# A nanobody against the valyl-tRNA synthetase tRNA-binding arm

The target is a bacterial valyl-tRNA synthetase tRNA-binding arm domain-containing protein.

Target sequence: MPTGSPKQKVEELLGRRDAIKGEIKRAQAEYEKFSAQNLSVEVREAKADIARLQQRLQQIETALAKLKKYW

Starting nanobody, numbered sequentially along the chain: EVQLVESGGGLVRAGGSLRLSCAASLRGYDLNNVIFGWFRQDPGKEREFVAAILWDSPVTSYPDSVKGRFTISKDNARNAVYLQMNNLKPEDTAVYYCAVLARRPGSRRVSRYWGQGTQVTVSS

The two are predicted to dock like this:
């Protein structure tokens, strides 16, 4: 629960944003692979993973935009 | 090297509108992780946050004092950020600054840069 400096918090959130964007790219590649193979269960699971990751990305981006005190 | 040049300030009557522009040069920085902001400052006071926008995402943020009246936008092709200010009030009188948070490629370190400012004066 210690909060880092304002600059460190922005740096942390940007790092998490980078990581999640990479996870989304990998999940989208898996979705495309499973879809081409007509693996319906795996396609559904990949879509759900992408949705969860996109939601987490949006939360991080919203937090970044609201870090007004850290400018 | 970073350069931020604001323009579009001026004198306007209460209820009027102005559009501020910020031309940005971020040569040598990672454009995927750039956050732009507008701040304003009254003489003798700290700079006040007005708006923020992520460069490669539609996410924006505003304080309650300007929400619904001010709109931040961007033009990626021109490396420009704008602030549309509607229904201006005398309380909006200030020097407005464009600001950016950016990283160099491969770095986790965030650098903060400010423009020179543009004066906005709202007469009653």
């Amino acid at each position: 629960m210690p909060t880092g400096s304002p600059k460190q918090k922005v740096e942390e959130l940007l790092g998490r944003r980078d990581a999640i964007k990479g996870e989304i790219k990998r999940a989208q590649a898996e979705y495309e692979k499973f879809s081409a193979q007509n693996l319906s269960v795996e396609v559904r699971e990949a879509k759900a993973d992408i949705a969860r990751l996109q939601q987490r990305l949006q939360q991080i981006e919203t937090a970044l935009a609201k870090l007004k005190k850290y400018w | 090297e970073v350069q931020l040049v604001e323009s579009g300030g001026g004198l306007v009557r209460a209820g009027g509108s102005l559009r501020l522009s910020c031309a940005a040069s971020l040569r040598g920085y990672d454009l995927n992780n750039v956050i732009f902001g507008w701040f304003r400052q009254d003489p003798g006071k700290e700079r006040e946050f007005v708006a923020a926008i992520l460069w490669d995402s539609p996410v924006t943020s505003y304080p309650d004092s300007v929400k619904g009246r001010f709109t931040i936008s961007k033009d990626n092709a021109r490396n420009a950020v704008y602030l549309q200010m509607n229904n201006l009030k005398p309380e909006d009188t200030a020097v407005y600054y464009c600001a950016v948070l950016a990283r160099r490629p491969g770095s986790r370190r965030v650098s903060r840069y400010w423009g020179q400012g543009t004066q906005v004066t709202v007469s009653s």

Every structure and outcome here comes from comparing computed predictions, and none is measured.

## CDR2 and the neighbouring loops

Q: What happens to binding in the S61E variant?

A: It likely stays put, so the starting design remains the incumbent. Binder S61, in CDR2, rests against target A65 and K66 and hydrogen-bonds to the A65 backbone. Glutamate keeps the packing but loses that bond, and forms no salt bridge with the lysine. Binder L101 also loses contact with target V10, and binder V110 its backbone bond to target K7.

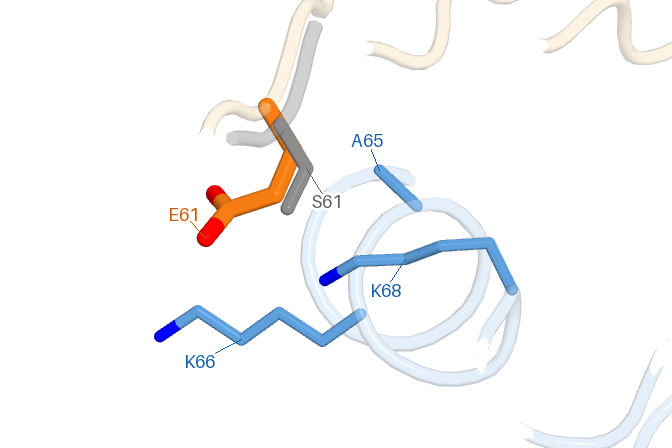
S61E is shown with the old side chain in gray, the new one in orange, and target A65, K66 and K68 in blue. Dashes in these pictures mark polar contacts in a single prediction; the text counts only contacts that most of the models share.

Q: How does binding shift, if at all, with N32Y, I35L, R108T and R112K together?

A: The prediction shifts downward. In the incumbent's CDR1, N32 bonds through its backbone to target R17, and I35 lies against target L64 and W71. In CDR3, R112 packs against that tryptophan and bonds to its backbone, while R108 only grazes target E11. The variant cannot be placed reliably on the target, and no single edit can be blamed.

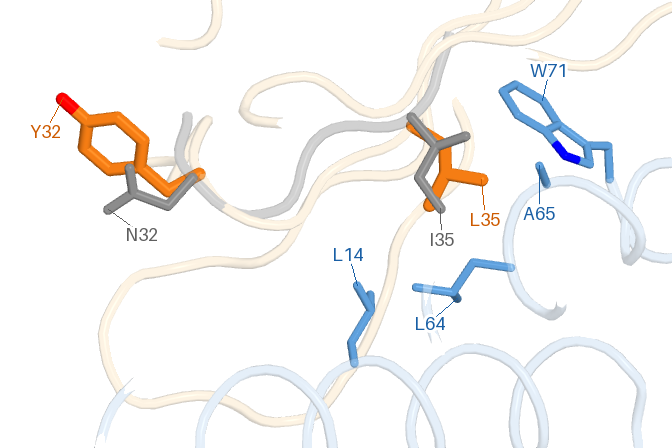
I35L and N32Y are shown with target L14, L64, A65 and W71.

Q: Would the S61Q variant be a stronger or a weaker candidate for binding?

A: Neither; it is predicted to be equivalent. Like glutamate, glutamine stays against target A65 and K66 but gives up serine's hydrogen bond. Binder N33 also loses its bond to target R17, and binder R103 its packing with target L14. The two substitutions suggest that the serine's bond is dispensable.

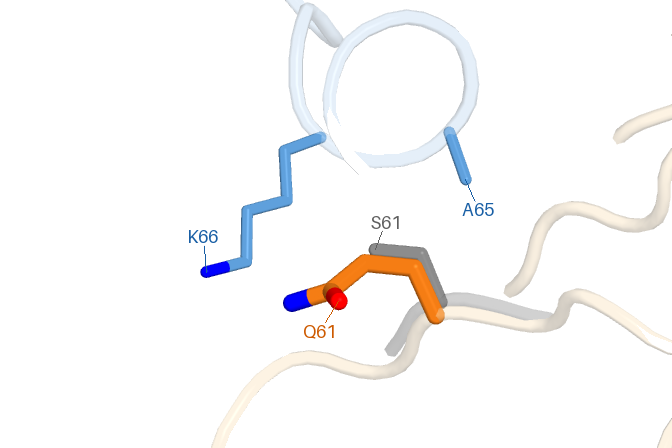
S61Q is shown beside target A65 and K66.

Q: I'm deciding whether to order the R109K variant. Should it bind better or worse than the incumbent?

A: Neither; modelled binding is about the same, and R109 stays. Both side chains at this CDR3 position only brush target E11, so a swap that preserves the positive charge probably has little to disturb.

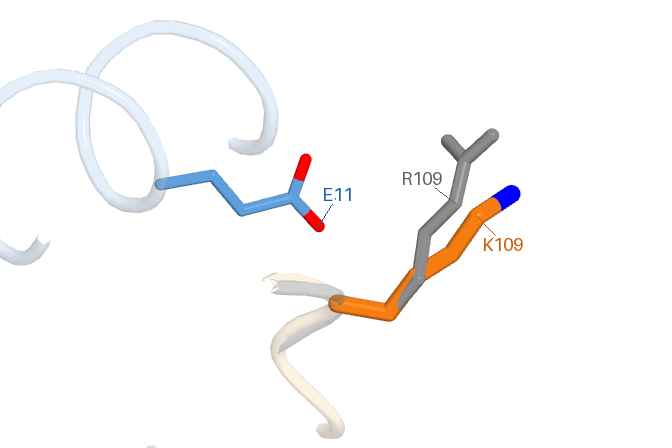
R109K is shown near target E11.

## CDR1 and the wider helical face

Q: Relative to the incumbent, would N33S be expected to raise or lower binding?

A: Raise it, most likely, and this variant becomes the incumbent. Binder N33, in CDR1, packs against target L14 and hydrogen-bonds to target R17 and D18. The smaller serine hardly reaches L14 and R17, and binder V110 loses its backbone bond to target K7. These contacts do not explain the gain.

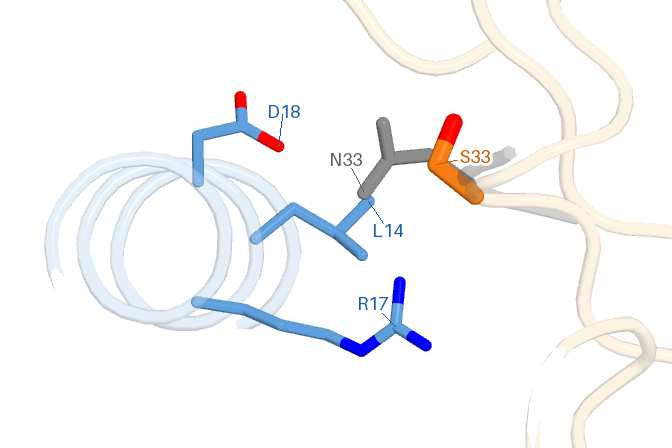
N33S is shown with target L14, R17 and D18.

Q: What happens to binding with S57Y, T60F, L101M and R108N?

A: It likely goes down sharply. In the incumbent, S57 of CDR2 hydrogen-bonds to target E61, and L101 of CDR3 sits against target V10 and W71. Binder T60 and R108 make only glancing contact. New aromatic rings could crowd CDR2, but the variant has no dependable bound structure to support that guess.

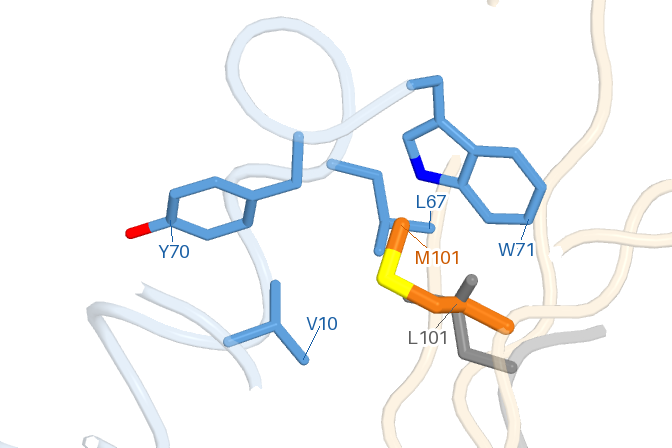
L101M is shown among target V10, L67, Y70 and W71.

Q: Can you tell me how binding shifts, if at all, with I35T, G37D, L54I and D56N?

A: It shifts far downward in the prediction. Binder I35 and G37 lie by target W71, binder L54 covers target E61, L64 and A65, and binder D56 forms a salt bridge with target K21. The edits put polarity and charge near an aromatic ring while neutralizing the lysine's partner. Either could hurt, though the variant's position on the target is too uncertain to tell.

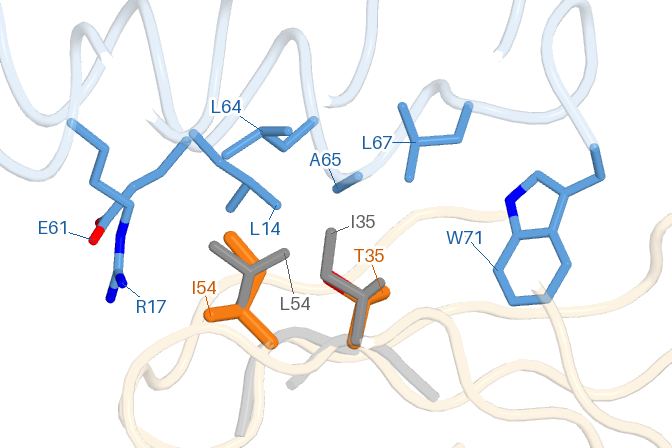
L54I and I35T, with the variant laid onto the earlier design's pose, are shown with target residues including E61, L64, A65 and W71.

Q: Would N32S, S33N, L54I and W55S make a stronger or a weaker candidate?

A: Weaker, the prediction suggests. Binder S32 keeps the backbone bond to target R17, S55 gains one to that residue, and I54 keeps leucine's partners. The restored N33 again meets target L14 and D18, while binder R103 loses its packing with L14. Undoing the favorable N33S may contribute, but this trial does not isolate it.

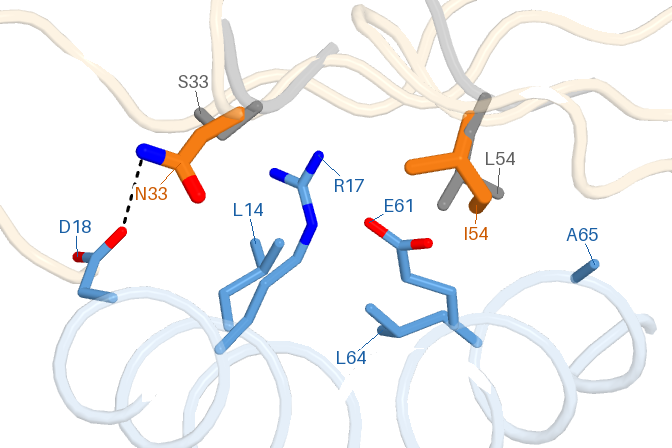
L54I and S33N are shown with target L14, R17, D18, E61, L64 and A65.

Q: Suppose I order the variant with G37K, D56N, L101Y and R103A. Should it bind better or worse than the incumbent?

A: Much worse; predicted binding drops steeply. Binder D56 and R103 lose the charges that pair with target K21 and D18, respectively, while positions 37 and 101 gain bulk near target W71. Lost salt bridges and crowding are both plausible causes, but no trustworthy complex emerges to distinguish them.

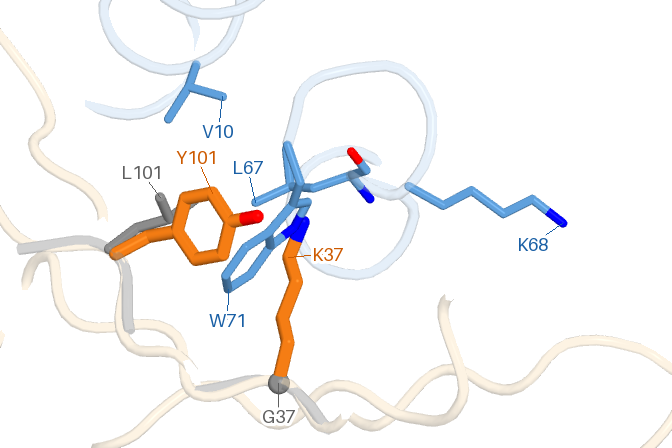
L101Y and G37K, with the variant laid onto the earlier design's pose, are shown with target V10, L67, K68 and W71.

## The target's charged residues and aromatic tail

Q: Would D56H be expected to raise or lower binding relative to the incumbent?

A: Lower it, most likely. The CDR2 aspartate's salt bridge with target K21 disappears, and histidine merely skims target R17. Binder S33 gains packing with target L14, which apparently does not compensate. Since histidine is mostly uncharged at neutral pH, the result suggests that a negative charge suits this position.

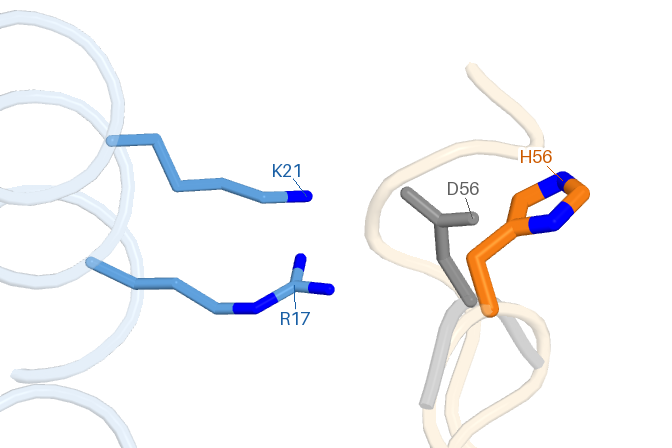
D56H is shown with target R17 and K21.

Q: What happens to binding in the L101I variant?

A: It likely goes up, and the edit joins N33S in the incumbent. Leucine at this CDR3 position contacts target V10 and W71, whereas isoleucine contacts target Y70 and W71. The two are alike in size and hydrophobicity, but isoleucine branches closer to the backbone. That shape may fit the target's terminal aromatic pair better.

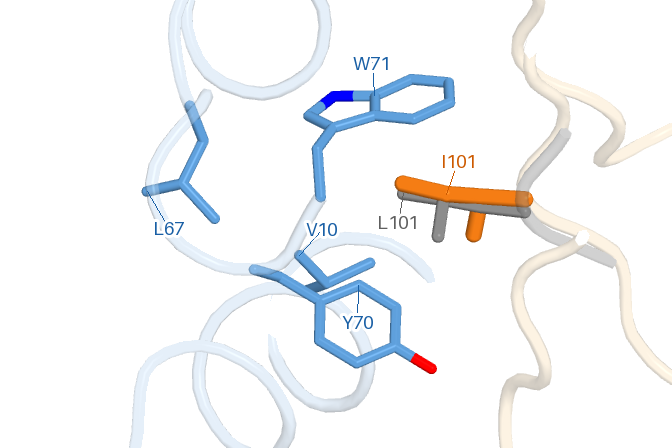
L101I is shown among target V10, L67, Y70 and W71.

Q: How does binding shift, if at all, with V100Y?

A: It doesn't shift appreciably in the prediction, so V100 stays. Valine and tyrosine both make only marginal contact with target W71. Although next to binder I101, this side chain probably points away from the packed surface, where a ring adds little.

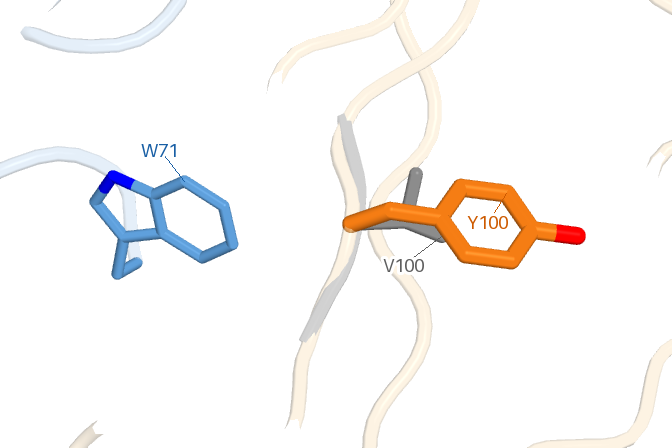
V100Y is shown near target W71.

Q: Would the R103Y variant be a stronger or a weaker candidate?

A: Weaker, as modelled. Binder R103, in CDR3, lies against target L14 and forms a salt bridge with target D18. Tyrosine finds no lasting contact, and binder R112 loses its bond to the backbone of target W71. Arginine seems to suit this spot because it combines a long stem for packing with a positive tip.

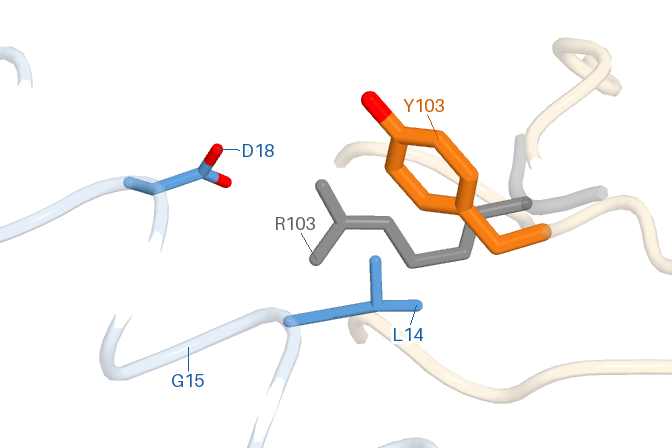
R103Y is shown with target L14, G15 and D18.

## CDR2 and CDR3 along the helices

Q: I'm considering ordering A52L. Should it bind better or worse than the incumbent?

A: Neither; computed binding is about the same, and the incumbent stands. Leucine keeps this CDR2 position's contact with target A65 and also reaches target W71. Meanwhile, binder I35 and V110 lose their packing with target L64 and V10, respectively, and binder R112 loses its bond to the W71 backbone. The gain and losses may cancel.

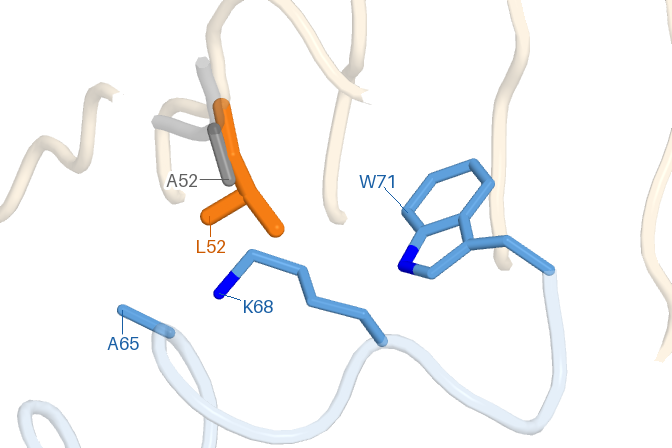
A52L is shown with target A65, K68 and W71.

Q: Relative to the incumbent, would R103V be expected to raise or lower binding?

A: Lower it, most likely. Valine scarcely reaches target L14 and cannot form a salt bridge with target D18. With both an aromatic and a small hydrophobic replacement falling short, arginine's reach and charge look like the useful features.

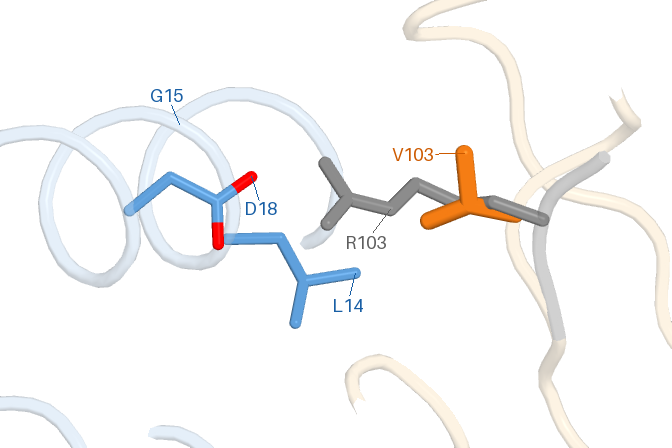
R103V is shown with target L14, G15 and D18.

Q: What happens to binding with V34A, A52L, V59T and S61E together?

A: It likely goes up, and all four edits are kept. Binder position 34, in CDR1, has no consistent target contact before or after. In CDR2, L52 again adds contact with target W71. T59 retains valine's packing against target E61 and adds a hydrogen bond to it, as its hydroxyl allows. The binder's own E61 stays against target A65 and now forms a salt bridge with target K66.

The backbone bond to target R17 passes from binder N32 to D56, while binder I35 and L54 lose contact with target L64 and A65, respectively. A52L alone made little predicted difference, as did S61E in the starting design. The gain could therefore come from the other edits or from the combination.

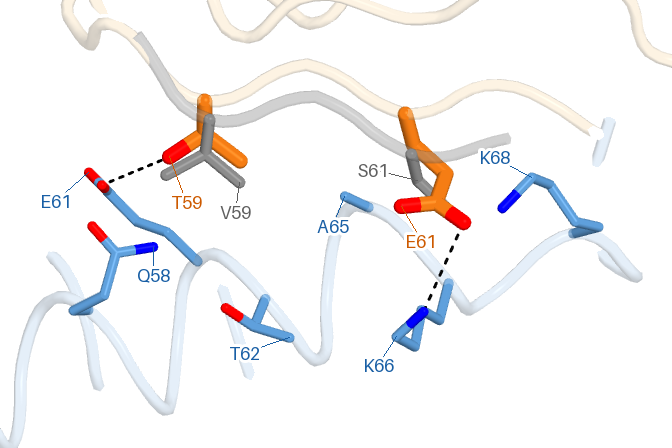
V59T and S61E are shown with target Q58, E61, T62, A65, K66 and K68.

## The whole interface

The best design overall carries N33S, V34A, A52L, V59T, S61E and L101I. It is predicted to bind far better than the starting nanobody, with a confidently modelled interface.

Final sequence: EVQLVESGGGLVRAGGSLRLSCAASLRGYDLNSAIFGWFRQDPGKEREFVALILWDSPTTEYPDSVKGRFTISKDNARNAVYLQMNNLKPEDTAVYYCAVIARRPGSRRVSRYWGQGTQVTVSS

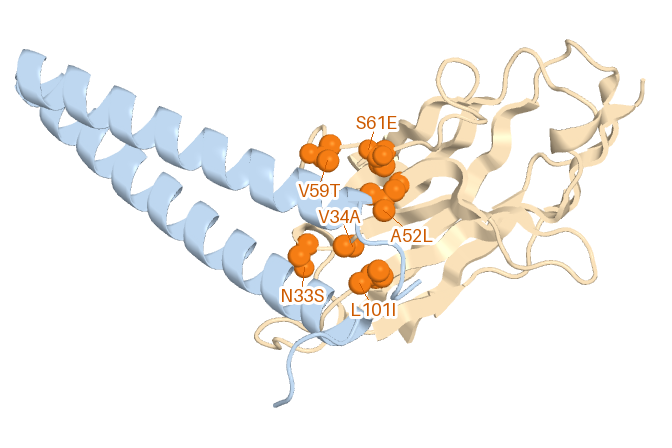
The final complex is shown with the target in pale blue, the binder in pale orange, and side chains that differ from the start as orange spheres.

The predictions favor a largely hydrophobic cradle around target W71, built from binder I35, F39, L52, A99, I101, R112 and W114. Binder I101, V110 and R112 also engage target Y70, and isoleucine is preferred over leucine at 101.

Along the helices, they favor complementary charges: aspartate at binder 56 for target K21, and arginine at binder 103 for target D18 and L14. The best design also offers the hydroxyls of S57 and T59 to target E61, and a glutamate to target K66, though their individual value is less certain. Serine is preferred over asparagine at binder 33, despite making less contact.

The predictions argue against giving up the charge at binder 56 or 103. More tentatively, since the evidence comes from combined edits, they discourage polar or charged replacements at binder 35 and 37 near target W71, and bulky rings at binder 57 and 60.